# Side-chain substitutions in a minibinder for a Swt1-like HEPN protein

The target was a Swt1-like HEPN domain-containing protein from Bacillaceae.

Target sequence: MIVTEKNADLELMKNAYGLLYEIENSLRSYIHRKMEDYYGIHWYEVAPRKEYNRPPSRTFDSLNFSDYSSYFAIYPKAFKKIPRKFLTLLHQLYPIRNKIAHNHLLTHKEFGLLEENVAFLVNFMQSNL

Starting binder: HLSPAEQEALIKRRLYASPEHQALQRDDARNQAMGGDHDPKEDEQVRQRMKDVQARIAAEVAQ

Predicted complex (target, then binder):
């Protein structure tokens, strides 16, 4: 009988949700700041989109994780110093984020990847304001 | 008098209706799609004109 495994799984997933919260909010803040610096206070409306004669269908704050990550590809001049490593590490989080969103237990390898990638990405965004 | 939220909504609506704003969006989309840097001054000129349109509409709405 292994009673402590259930508690360890819960603590692992609590920490995983915390890391996901941190990276998603860090992306939101970083993208907002860089886009506002580049396009001005109305950047969300001004920046070019496929249907640029219509308002966006969603608020910026309501976008999902993959929508935020797409900004680096769509507006490269607003994020001029984004290295390929940043994008690679961000992309590796997609399947892990999806597992967390479906309340599936992460493996220790997946949690380690999440922890390492979030630490790098958050530090990069903080250092490159 | 309009609240700050109502002013923001009106500014957004006028931006989307503005042919000048729409033309600037097309220019910026072309600049973003170019590989490597073309003339950085061209990028800056488009960005500044976009900010100028925003400021003009915001001033009109604030009246």
């Amino acid at each position: 009988m292994i009673v402590t495994e259930k508690n360890a799984d819960l603590e692992l997933m609590k920490n995983a949700y915390g890391l996901l919260y941190e990276i998603e909010n860090s992306l939101r803040s970083y993208i907002h700041r860089k886009m506002e610096d580049y396009y001005g206070i109305h950047w969300y409306e001004v920046a070019p989109r496929k249907e640029y004669n219509r308002p966006p269908s969603r608020t910026f704050d309501s976008l999902n994780f993959s929508d935020y990550s797409s900004y680096f590809a769509i507006y490269p001049k607003a994020f001029k110093k984004i290295p390929r490593k940043f994008l690679t590490l961000l992309h590796q989080l997609y399947p892990i984020r999806n597992k967390i969103a479906h309340n599936h237990l992460l493996t220790h390898k997946e949690f380690g990847l999440l922890e390492e990638n979030v630490a790098f990405l958050v530090n990069f965004m903080q250092s490159n304001l | 008098h309009l609240s700050p939220a109502e002013q923001e909504a009106l500014i957004k609506r006028r931006l989307y209706a503005s042919p000048e704003h729409q033309a600037l969006q097309r220019d910026d989309a072309r600049n973003q799609a170019m590989g490597g840097d073309h003339d950085p001054k061209e990028d800056e000129q488009v960005r500044q004109r976009m900010k100028d349109v925003q400021a003009r509409i915001a001033a009109e709405v604030a009246q």

All structures and binding outcomes here were computed, not measured.

## Round 1: asparagine 31 to arginine

The binder's Asn31 sat in helix 2, its contacts unknown because the starting design could not be placed reliably on the target. When it came to arginine here, predicted binding got far better, and this variant became the running best. Arg31 only grazed the target's Lys77, another positive residue, so its contacts did not explain the gain.

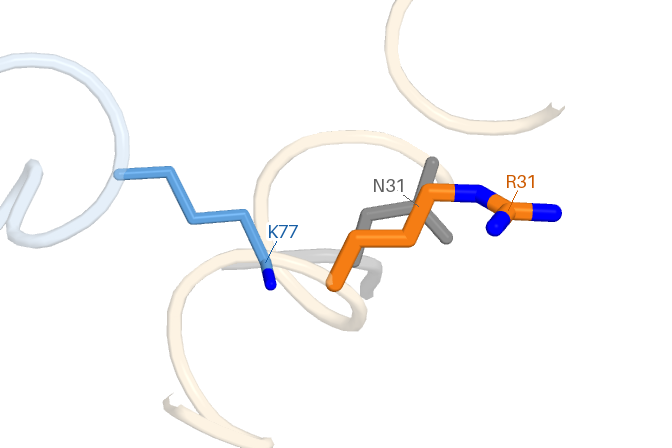
Asparagine 31 (gray) to arginine (orange), with the target's Lys77 in blue. In every panel, a dashed line is a polar contact in that particular model; only those that persist from model to model count as bonds in the text.

## Round 2: histidine 21 to tyrosine

His21, in binder helix 2, rested against the target's Val46. Summed up briefly, the prediction for tyrosine was far worse. No dependable binding arrangement emerged, perhaps because the larger ring did not fit beside Val46.

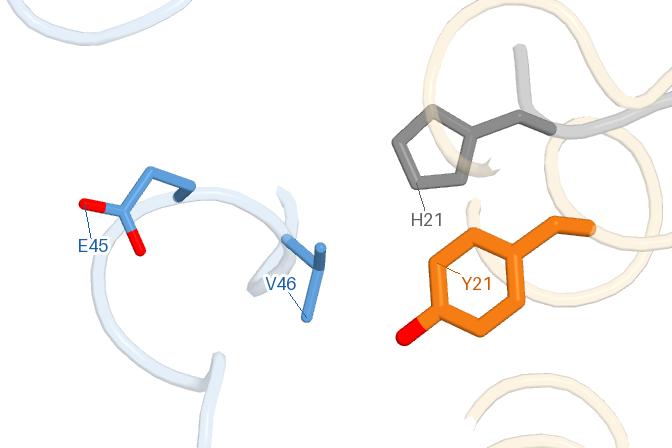
Histidine 21 to tyrosine, with target Glu45 and Val46.

## Round 3: arginine 31 to aspartate

The binder's Arg31 lay at the edge of the target's Lys77. With aspartate in its place, predicted binding went down sharply. An acid near a lysine might look attractive, but the complex became too uncertain to show any such pairing.

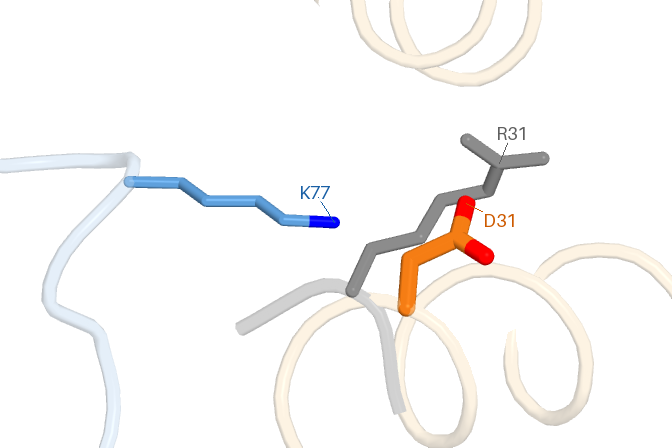
Arginine 31 to aspartate, with target Lys77.

## Round 4: lysine 12 to arginine

Lys12, in binder helix 1, lay against the target's Glu45 and formed a salt bridge with it. With arginine engineered in, the target was predicted to find the binder a looser partner. Arg12 still touched Glu45, but the salt bridge was gone, and new contacts elsewhere with target His42 and Glu45 did not compensate. Arginine's broad, flat tip may have presented the same charge in a less suitable geometry.

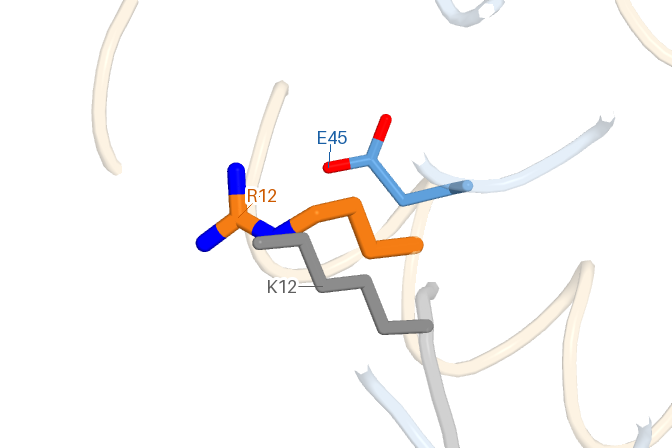
Lysine 12 to arginine, with target Glu45.

## Round 5: arginine 47 to leucine

Arg47, in binder helix 3, leaned on the target's Tyr38 and hydrogen-bonded to its side chain and backbone. The leucine variant was modelled as a severely compromised binder. It had no clear position on the target, plausibly because a shorter, nonpolar side chain could not supply those bonds.

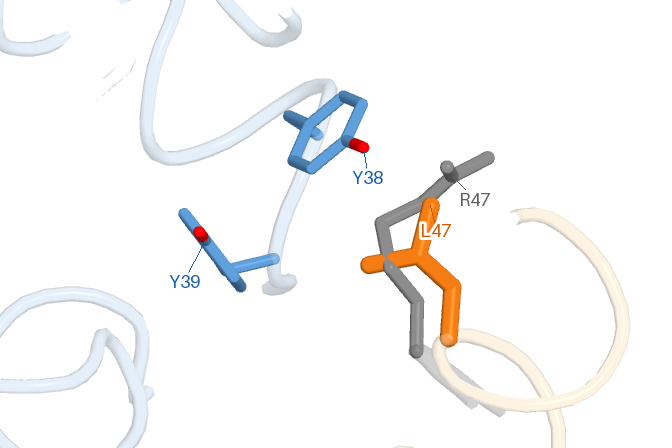
Arginine 47 to leucine, with target Tyr38 and Tyr39.

## Round 6: glutamine 22 to methionine

Gln22, in binder helix 2, touched the target's Asn53. The affinity prediction for methionine was a decline from the running best. Met22 found no lasting partner, and binder Gln25 lost its hydrogen bond to the backbone of target Ala47, although helix 1 gained contacts with target His42 and Arg49. A polar amide may have suited this spot better.

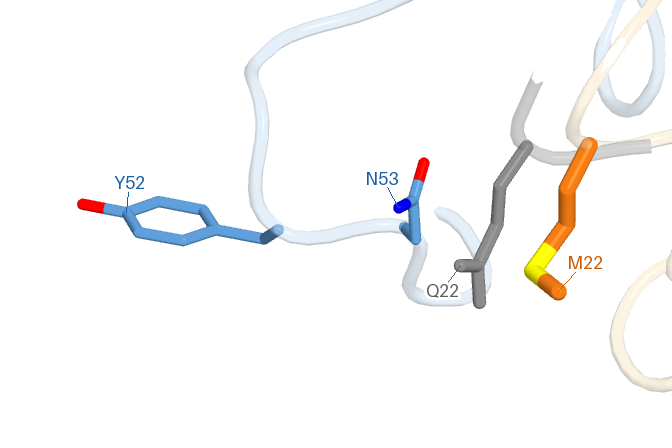
Glutamine 22 to methionine, with target Tyr52 and Asn53.

## Round 7: arginine 31 to leucine

The running best still carried Arg31, in glancing contact with the target's Lys77. As for leucine here, predicted binding got much worse. Like asparagine and aspartate, it left the binder's placement unresolved. Arginine's length or positive charge may have mattered in a way the contacts did not reveal.

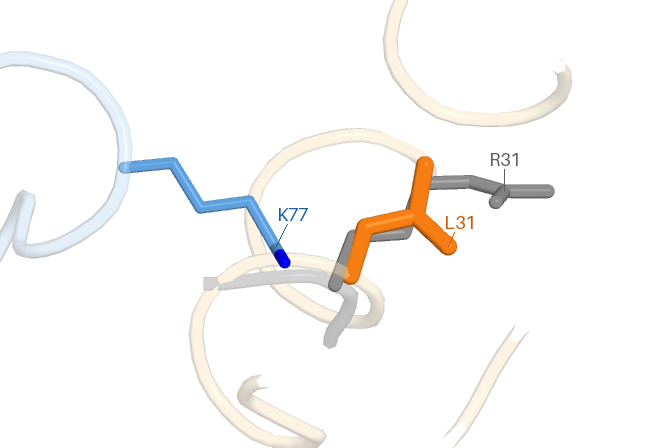
Arginine 31 to leucine, with target Lys77.

## Round 8: histidine 21 to serine

The binder's His21 ring sat against the target's Val46. In a word, the prediction for serine was better, and it joined Arg31 in the running best.

Ser21 only brushed Val46, while binder Ile11 and Leu15 gained contact with target His42, and Leu15 with Val46 too. Binder Lys12 lost its salt bridge, and Tyr16 lost its hydrogen bond to target Glu45 and its contact with Asn53. Given the tyrosine result, a small residue here probably left room for helix 1 to settle differently.

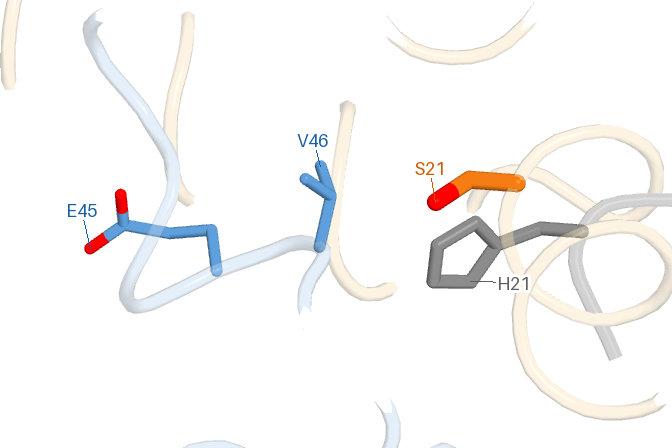
Histidine 21 to serine, with target Glu45 and Val46.

## Round 9: leucine 15 to valine

Leu15, in binder helix 1, now nestled among the target's His42, Glu45 and Val46. When valine was substituted, expected binding fell steeply. Val15 reached only His42. Binder Tyr16, Gln22 and Gln25 also lost some packing, though Tyr16 gained a hydrogen bond to the backbone of target Arg54. Valine was probably too short to fill the space.

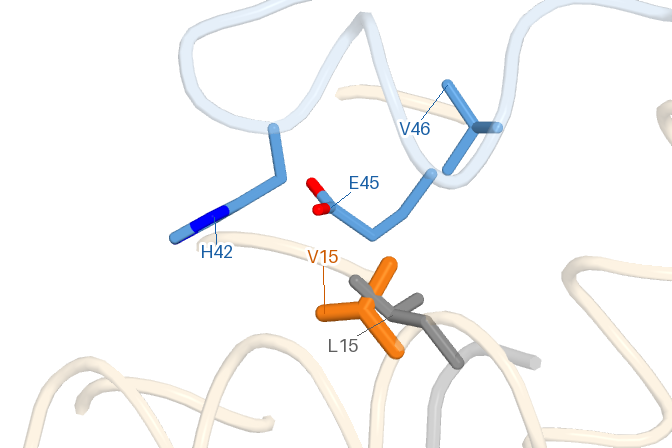
Leucine 15 to valine, with target His42, Glu45 and Val46.

## Round 10: glutamate 8 to serine

Glu8, in binder helix 1, made only faint contact with the target's His42. With serine built in, the target was predicted to find an essentially unchanged partner, so Glu8 stayed. Ser8 had no consistent contact, and binder Gln25 slipped off target Ala47. Position 8 seemed peripheral to the interface.

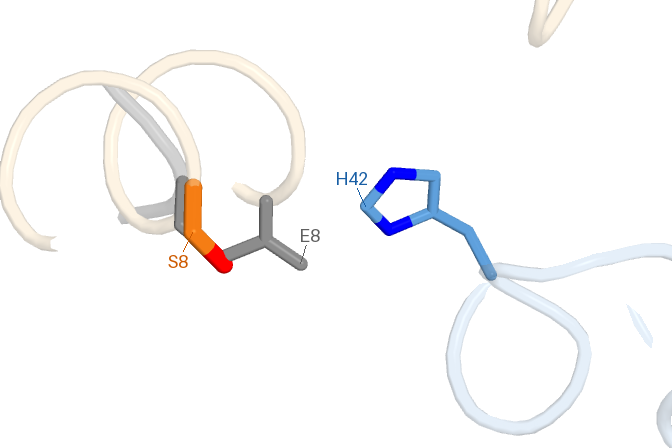
Glutamate 8 to serine, with target His42.

## Round 11: glutamine 25 to leucine

Gln25, in binder helix 2, hydrogen-bonded to the backbone of target Glu45 and lay along Val46, Ala47 and Pro48. The leucine variant behaved in the predictions as a far weaker binder. No trustworthy complex emerged, suggesting that the site needed glutamine's polar tip or its slimmer shape.

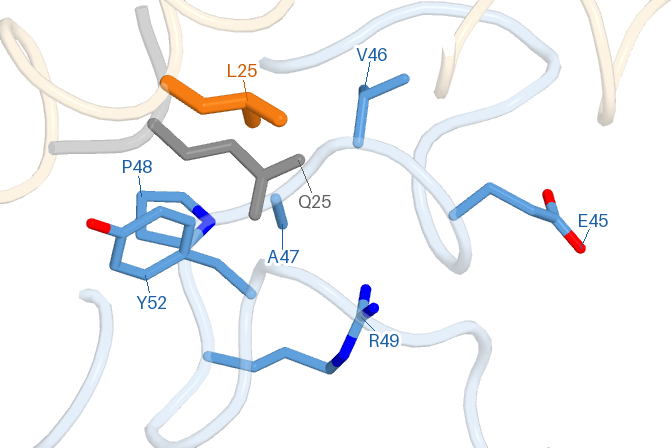
Glutamine 25 to leucine, with target Glu45 through Arg49 and Tyr52.

## Round 12: aspartate 43 to isoleucine

Asp43, in binder helix 3, met the target's Lys77 in a salt bridge. The affinity prediction for isoleucine was a large decline from the running best. The binder no longer docked convincingly, probably because a hydrocarbon side chain offered nothing to the lysine's charge.

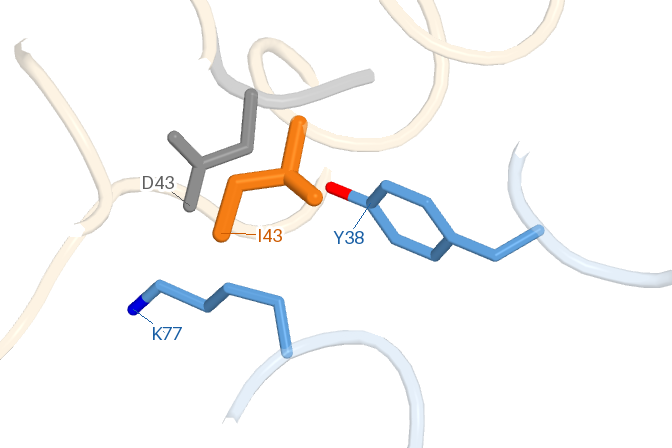
Aspartate 43 to isoleucine, with target Tyr38 and Lys77.

## Round 13: glutamine 54 to glutamate

Gln54, in binder helix 3, hydrogen-bonded to the target's backbone at Tyr39, Ile41 and His42, and pressed against Gly40, His42 and Val46. When it came to glutamate, modelled binding got far worse. The variant could not be positioned reliably. Glutamate has nearly the same shape but cannot donate hydrogen bonds when charged, which likely left backbone carbonyls facing a negative group.

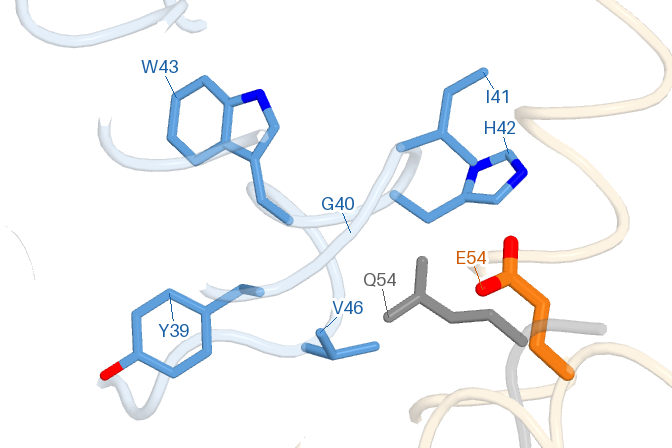
Glutamine 54 to glutamate, overlaid on the earlier design's pose, with target Tyr39 through Trp43 and Val46.

## Round 14: arginine 47 to tyrosine

In this running best, binder Arg47 simply rested on the target's Tyr38. In short, the prediction for tyrosine was much worse. Tyr47 also touched Tyr38, so the contacts did not explain the drop. Taken with leucine, it hinted that arginine's charge or reach mattered.

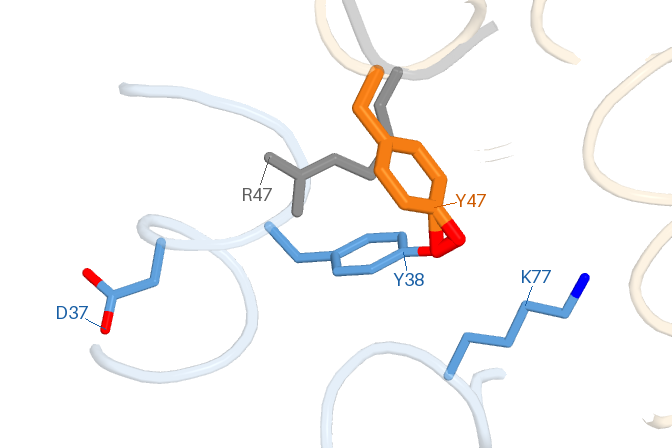
Arginine 47 to tyrosine, with target Asp37, Tyr38 and Lys77.

## Round 15: aspartate 43 to glutamate

The binder's Asp43 paired with the target's Lys77. With glutamate substituted, predicted binding stayed about flat, and Asp43 was retained. Glu43 kept that salt bridge, added one to target Lys80 and hydrogen-bonded to Tyr38. The backbone of binder Gly36 replaced His38 in bonding to Lys77. Keeping the negative charge apparently mattered more than adding contacts.

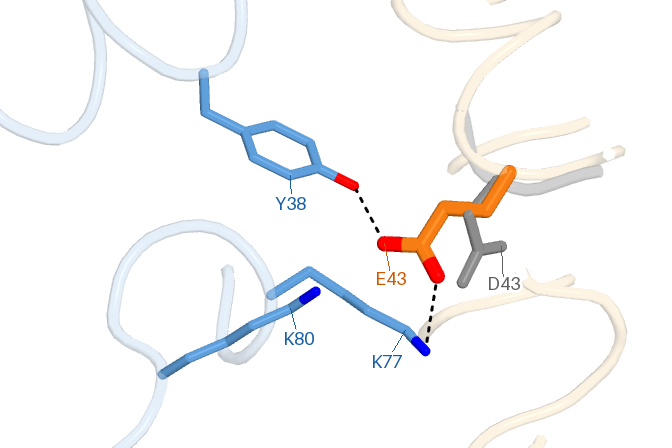
Aspartate 43 to glutamate, with target Tyr38, Lys77 and Lys80.

## Round 16: histidine 38 to threonine

His38, in the binder loop between helices 2 and 3, hydrogen-bonded to the target's Lys77. The threonine variant was modelled as an improved binder and became the running best.

Thr38 kept the bond, while binder Gln32 and the Gly35 backbone gained hydrogen bonds to Lys77. Binder Lys12 regained its salt bridge with target Glu45, though Gln25 lost contact with target Ala47. The smaller side chain may have let the loop fit more closely around the lysine.

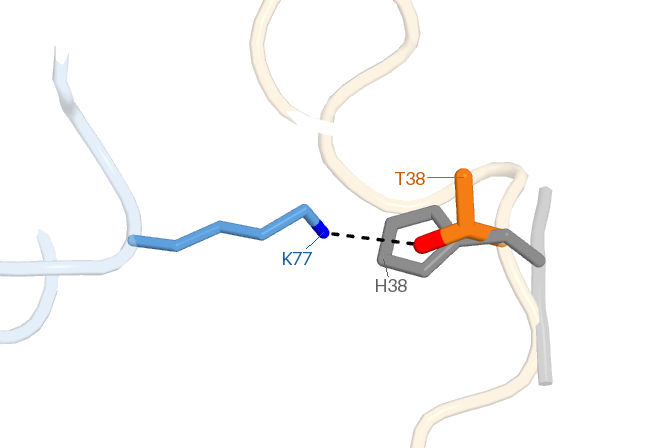
Histidine 38 to threonine, with target Lys77.

## The resulting design

The best design overall combined asparagine 31 to arginine, histidine 21 to serine and histidine 38 to threonine. It was predicted to bind far better than the start, with a confidently modelled interface.

Final binder: HLSPAEQEALIKRRLYASPESQALQRDDARRQAMGGDTDPKEDEQVRQRMKDVQARIAAEVAQ

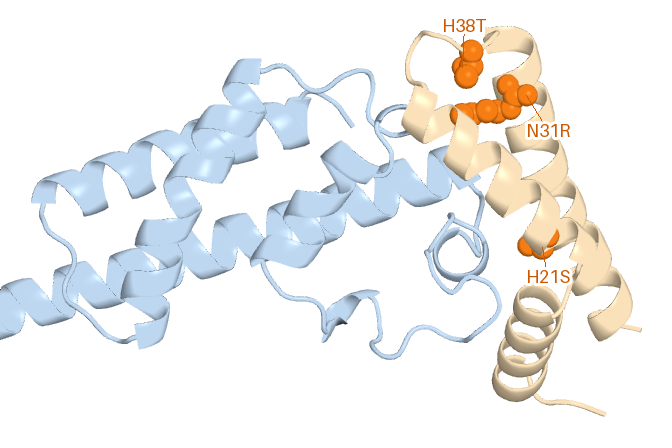
The final complex, with the target pale blue, the binder pale orange and side chains that differ from the start as orange spheres.

## What this target wanted from a binder

Along the target's stretch from Tyr38 to Pro48, the predictions favored glutamines at binder positions 25 and 54, whose amides can bond to exposed backbone. They also favored leucine's hydrophobic reach at 15, lysine at 12 opposite target Glu45, glutamine at 22 and arginine at 47.

Around the target's Lys77, they favored an acid at binder position 43, threonine at 38 and, for unclear reasons, arginine at 31. Beside target Val46, position 21 did best with a small serine, while position 8 tolerated either glutamate or serine.

The predictions argued against more bulk at 21, a shorter side chain at 15, arginine at 12, tyrosine at 47 and an acid at 31 or 54. Nonpolar replacements at 22, 25, 31, 43 and 47 all lowered expected binding.